The target is the iron-sulfur cluster insertion protein ErpA from Clostridiaceae.

Target sequence: MDFIKISDLAYDEFKKFLTENKITYPAIRIYLEGMSCHGPCFNISADSKTENDLIQRVKDIDFIVNKDLFIQFSGFIFLCGSENGLGGFTIEPVFKPDIPSNCGSCHGCEN

Starting minibinder: SEERRKAIVSALKELVKENFRNHPAYDTMMEALDELDEGYSEEVAYLLREQLKYHSKRAGISFKEFEELLDILEN

Nothing here is measured in a lab: every structure and every outcome is a computer prediction.

Q: With the starting design as the incumbent, or best design so far, what does Glu35Phe + Glu43Trp + Tyr54His do?

A: The modelled interaction gets much weaker. In the incumbent, Glu35 on helix 2 grazes target Met1. On helix 3, Glu43 forms a salt bridge with target Lys67, and Tyr54 rests against target Ile71 and Gln72. The variant cannot be placed reliably on the target, so its contacts are unknown, and this trial singles out none of the three mutations.

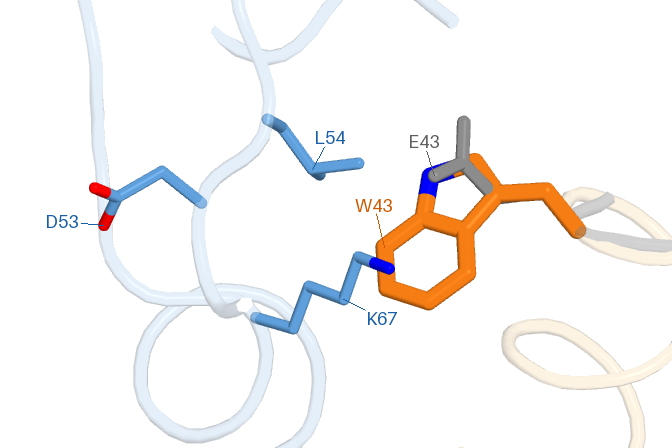
Glu43Trp overlaid on the incumbent's pose, with the old side chain gray, the new one orange, and target Asp53, Leu54 and Lys67 blue. In every panel, a dashed line is a polar contact in that particular model; a bond that most other predictions lack is treated as absent in the text.

Q: How does Tyr46Arg, on binder helix 3, fare?

A: It greatly weakens the modelled interaction. Tyr46 has no consistent contact with the target, yet trading its aromatic ring for a flexible, positive side chain leaves no dependable binding pose. The contacts do not explain this result.

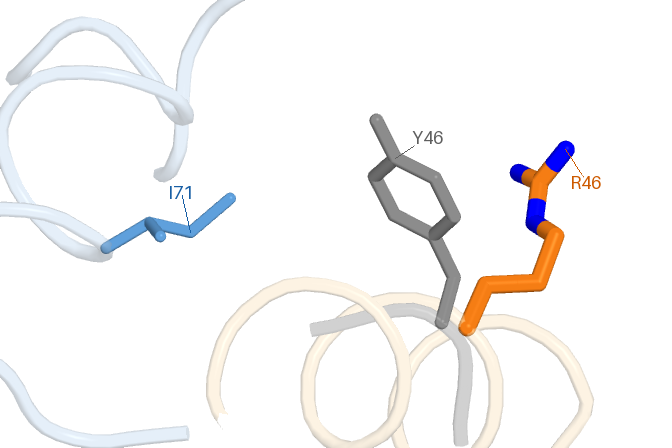
Tyr46Arg, shown with target Ile71.

Q: What happens with Pro24Leu + Glu35Tyr + Val44Met?

A: The modelled interaction becomes far weaker. In the incumbent, loop residue Pro24 lies against target Phe95, while Val44 on helix 3 presses on target Met1 and Glu35 just reaches it. The variant has no trustworthy pose. A loop loosened by the loss of proline, or crowding around Met1, could be responsible, but the trial cannot separate them.

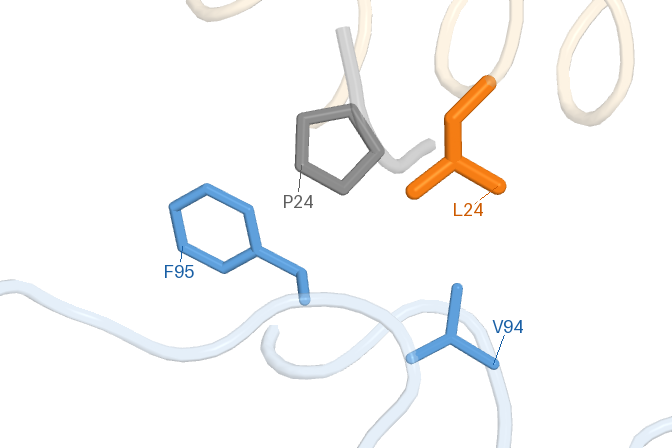
Pro24Leu overlaid on the incumbent's pose, with target Val94 and Phe95.

Q: What is the effect of Ala32Gly + Asp37Ser + Val44Thr?

A: The modelled interaction gets stronger, and all three mutations pass into a new incumbent. Binder positions 32 and 44, on helices 2 and 3, go from resting on target Met1 to merely brushing it, while position 37 has no stable contact before or after. Binder Glu35 now settles against Met1, and binder His55 loses its hydrogen bond to the backbone of target Ile71. Removing the methyl group at position 32 may let Met1 sit differently, but the contacts offer no clear reason for the gain, and no single mutation can take the credit.

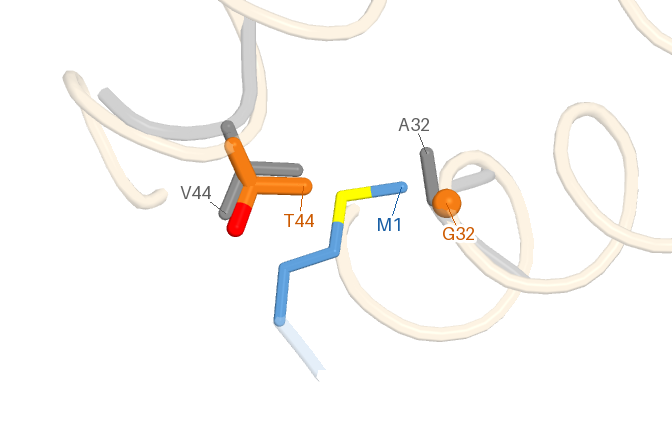
Val44Thr and Ala32Gly, shown with target Met1.

Q: What does Arg58Tyr, on binder helix 3, do?

A: A much weaker modelled interaction results. Arg58 only skims target Phe95, Pro97 and Asp98 in the incumbent, but with tyrosine there the binder has no reliable placement. Arginine's flexibility, or its positive charge near Asp98, may matter more than such light contacts suggest.

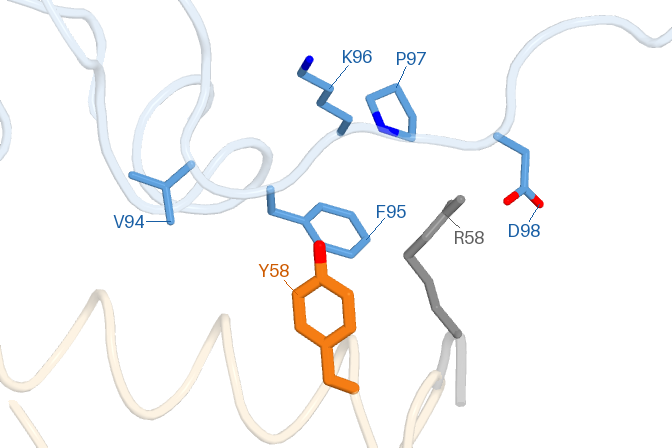
Arg58Tyr overlaid on the incumbent's pose, with target residues including Phe95, Pro97 and Asp98.

Q: How does Glu43Trp fare on its own?

A: The modelled interaction gets much weaker. Like the glutamate, the tryptophan lies against target Leu54 and Lys67, but it cannot form the salt bridge. Binder Tyr46 gains packing and a hydrogen bond with Lys67, and binder His55 regains its bond to target Ile71. However, binder Leu47 loses contact with target Lys67 and Phe70, and binder Glu35 with target Met1. Either the missing charge or a shift forced by the bulky ring could be the cause.

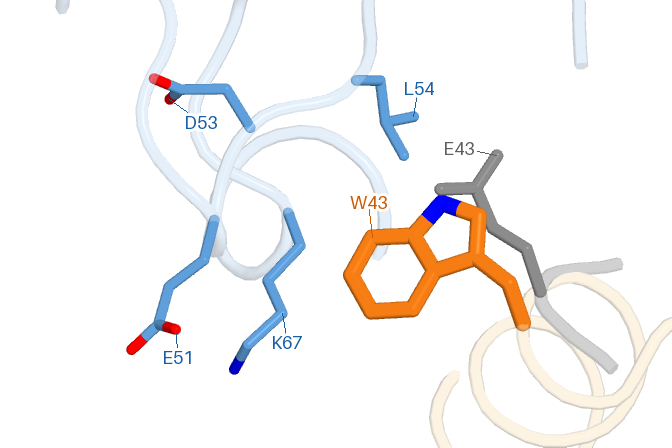
Glu43Trp, shown with target Glu51, Asp53, Leu54 and Lys67.

Q: What follows from Gln51Met, on binder helix 3?

A: It strengthens the modelled interaction and joins the incumbent. Both side chains sit against target Phe70, but methionine replaces a polar amide with a flexible, nonpolar chain, which plausibly suits the aromatic ring better. Target Met1 also gains partners: binder Thr44 and Leu48 close against it, and binder Glu35 hydrogen-bonds to its backbone.

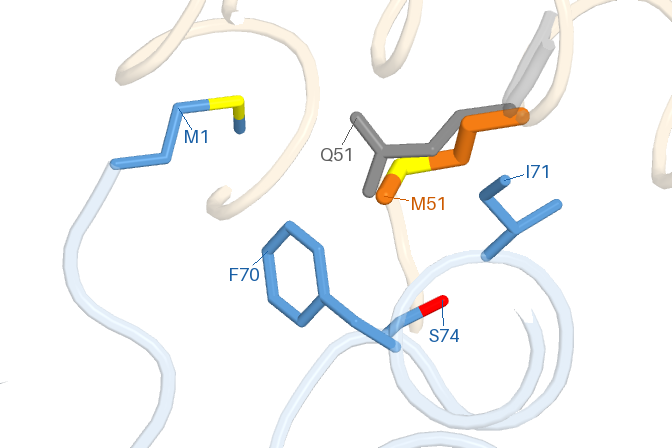
Gln51Met, shown with target Met1, Phe70, Ile71 and Ser74.

Q: What happens with Thr28Ile + Glu35Gln + Glu43Phe?

A: The modelled interaction weakens sharply. Thr28, on helix 2, touches target Phe70 and Ser74 and hydrogen-bonds to the Ser74 backbone. Isoleucine has no hydroxyl and touches target Met1 and Phe70 instead. Gln35 preserves the contacts with Met1, while Phe43 keeps target Leu54 but loses Lys67. Binder His55 recovers its bond to target Ile71, but binder Glu31 comes close to target Asp2, a like charge. Positions 28 and 43 are both suspects, though neither is isolated here.

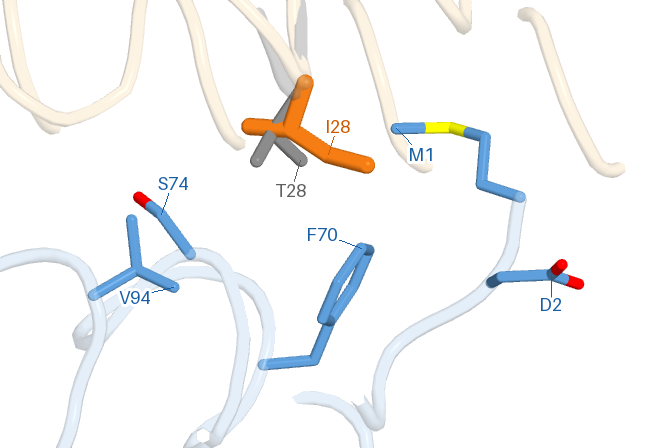
Thr28Ile, shown with target Met1, Asp2, Phe70, Ser74 and Val94.

Q: What does Thr28Arg do by itself?

A: It makes the modelled interaction much weaker. Like isoleucine, arginine contacts target Met1 and Phe70 and gives up Ser74, including the backbone hydrogen bond. Binder Glu31 again approaches target Asp2, and binder Leu48 leaves Met1. The returning bond from binder His55 to target Ile71 does not compensate. Both replacements suggest that this spot needs a small side chain bearing a hydroxyl.

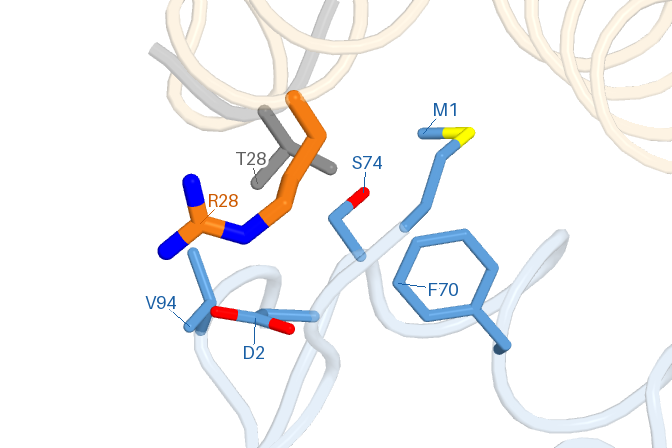
Thr28Arg, shown with target Met1, Asp2, Phe70, Ser74 and Val94.

Q: How does Ala25Ser, at the start of binder helix 2, fare?

A: The modelled interaction grows stronger, and this variant becomes the incumbent. Alanine hardly reaches target Ser74, whereas serine hydrogen-bonds to it. Binder Met51 now also leans on Ser74, and binder His55 hydrogen-bonds to the backbones of target Ile71 and Gln72. The added hydroxyl seems to secure a cluster of polar contacts while taking up little room.

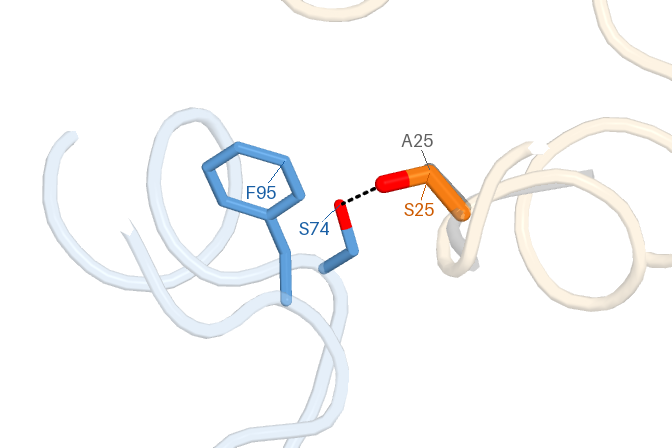
Ala25Ser, shown with target Ser74 and Phe95.

Q: What is the effect of Leu48Met, on binder helix 3?

A: The modelled interaction gets weaker, so leucine stays. Either side chain rests on target Met1, but in the variant binder His55 loses its hydrogen bond to the backbone of target Gln72. A branched side chain may hold this region more firmly than the flexible methionine does.

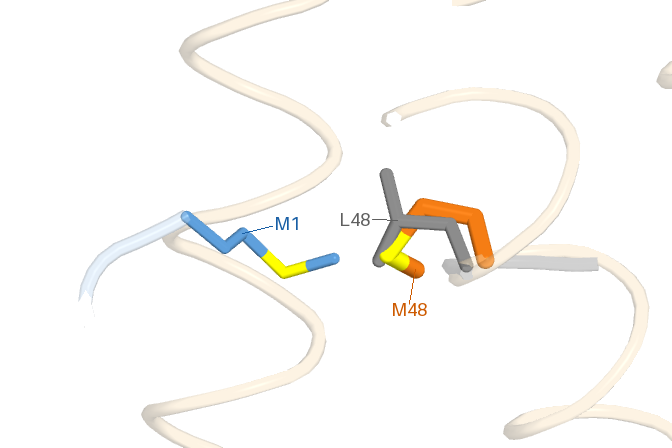
Leu48Met, shown with target Met1.

Q: What does Leu48Ile do at the same position?

A: The modelled interaction is about the same, and the incumbent stands. Isoleucine maintains the contact with target Met1. Binder Glu43 gains packing against target Lys67, while binder Glu35 loses its bond to the Met1 backbone. Taken with the methionine result, this suggests that either of these branched, nonpolar side chains will serve.

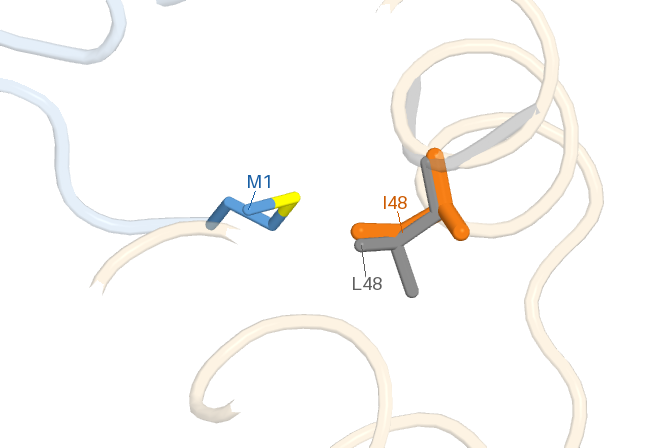
Leu48Ile, shown with target Met1.

Q: What follows from Gly32Asn + Glu35His + Met51Phe?

A: The modelled interaction is far weaker. In the incumbent, Gly32 brushes target Met1, Glu35 both touches and hydrogen-bonds to it, and Met51 lies against target Phe70 and Ser74. No credible pose emerges for the variant. Extra bulk at these closely fitted sites is a possible cause, but the share of each mutation is unknown.

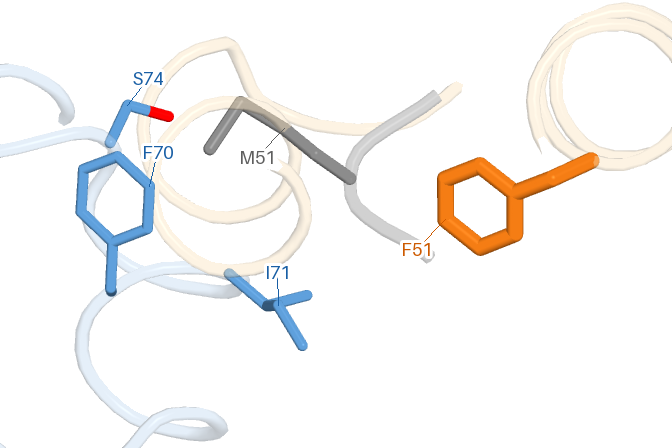
Met51Phe overlaid on the incumbent's pose, with target Phe70, Ile71 and Ser74.

Q: What happens with Glu35Met + Glu43Phe + Glu50Met?

A: Together they weaken the modelled interaction greatly. The three glutamates contact target Met1, Leu54 and Lys67, and Ile71, respectively. Their nonpolar replacements cannot reproduce the hydrogen bond to Met1 or the salt bridge to Lys67, and the variant's placement is too uncertain to read new contacts. The aromatic ring at position 43 recalls Glu43Trp, although the other mutations may contribute.

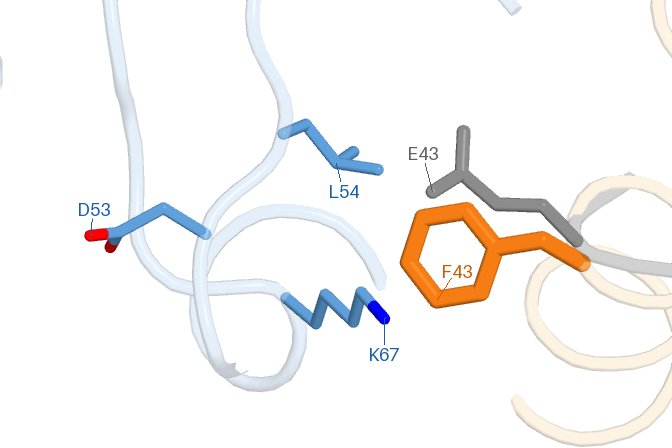
Glu43Phe overlaid on the incumbent's pose, with target Asp53, Leu54 and Lys67.

Q: How does Glu43Thr fare?

A: It leaves the modelled interaction essentially unchanged and is not carried forward. Threonine loses the salt bridge with target Lys67 and only grazes target Leu54. The bridge therefore appears dispensable in this incumbent, which points to bulk as the likelier problem with tryptophan.

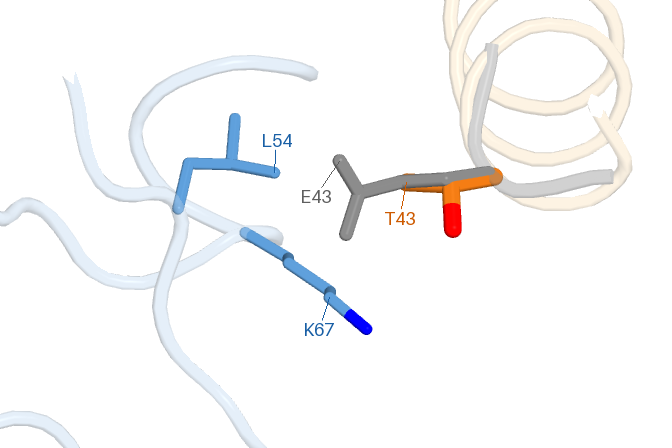
Glu43Thr, shown with target Leu54 and Lys67.

Q: What is the effect of Glu50Arg, on binder helix 3?

A: The modelled interaction holds roughly steady, so Glu50 remains. Arginine keeps the contact with target Ile71 and adds a salt bridge to target Asp68. Both side chains can lay their carbon stems against isoleucine, and salt bridges exposed to water often contribute little, which may be why the charge reversal makes no clear difference.

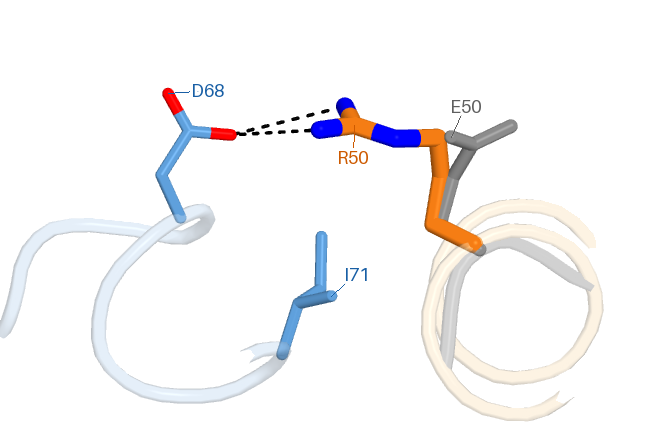
Glu50Arg, shown with target Asp68 and Ile71.

Q: What does Glu43Asp do?

A: There is no real change in the modelled interaction, and the incumbent is kept. Aspartate retains the negative charge but is one carbon shorter, and it holds neither the contact with target Leu54 nor the bridge to target Lys67. As with threonine, a smaller residue seems able to give these up at little cost.

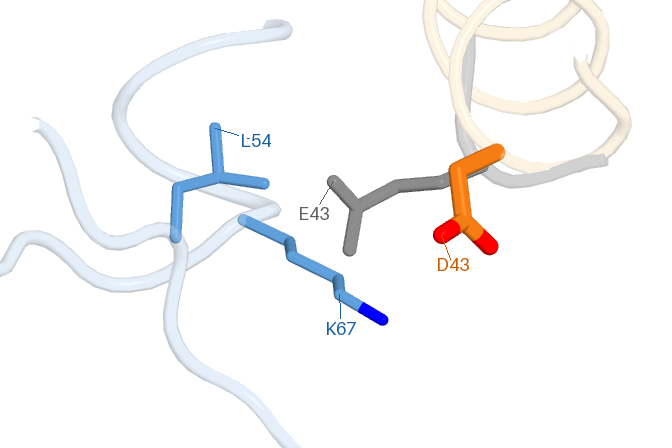
Glu43Asp, shown with target Leu54 and Lys67.

Q: What follows from Glu31Arg + Glu35Gln + Met51Trp?

A: The modelled interaction gets much weaker. On binder helix 2, position 31 loses its faint contact with target Lys5, and Gln35 only skims target Met1, without the hydrogen bond. Trp51 meets target Ile71 and hydrogen-bonds to target Ser74, but gives up methionine's contact with target Phe70. Binder His55 also loses its bond to target Gln72. The large ring may not fit where methionine does, though the loss cannot be assigned to one mutation.

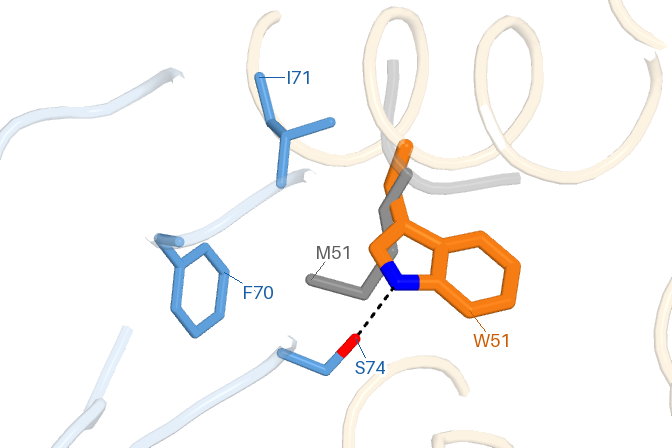
Met51Trp, shown with target Phe70, Ile71 and Ser74.

The best design overall carries Ala25Ser + Ala32Gly + Asp37Ser + Val44Thr + Gln51Met. Its modelled interaction is much stronger than that of the starting design, and its interface is predicted with confidence.

Final sequence: SEERRKAIVSALKELVKENFRNHPSYDTMMEGLDELSEGYSEETAYLLREMLKYHSKRAGISFKEFEELLDILEN

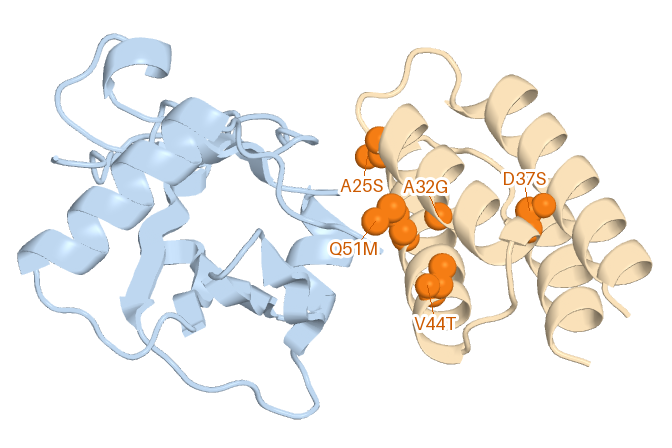
The whole final complex, with the target pale blue, the binder pale orange, and the side chains that differ from the start as orange spheres.

For this target, the predictions favor a closely fitted nonpolar center bordered by hydrogen bonds. Binder Leu47 spans target Met1, Leu54, Lys67, Phe70 and Ile71. Next to it, binder position 48 favors leucine or isoleucine against Met1, and position 51 favors methionine against Phe70. Binder Glu35 and Thr44 complete the contacts around Met1.

Around target Ser74, the predictions favor small hydroxyl side chains: serine at binder position 25 and threonine at 28. Binder His55 adds hydrogen bonds to Ser74 and the nearby backbone, and binder Tyr54 covers target Ile71 and Gln72. Binder His23, Pro24, His55 and Arg58 gather around target Phe95. The case for binder His23, Leu47 and His55 rests on contacts alone, since no trial changes them.

The predictions are more tolerant at binder position 43, which accepts glutamate, aspartate or threonine, and at 50, which accepts glutamate or arginine. A salt bridge brings no clear benefit at either. They disfavor tryptophan at 43, arginine at 28 or 46, tyrosine at 58 and, less severely, methionine at 48. Phenylalanine at 43, isoleucine at 28 and aromatic rings at 51 also look best avoided, although they appear only alongside other mutations.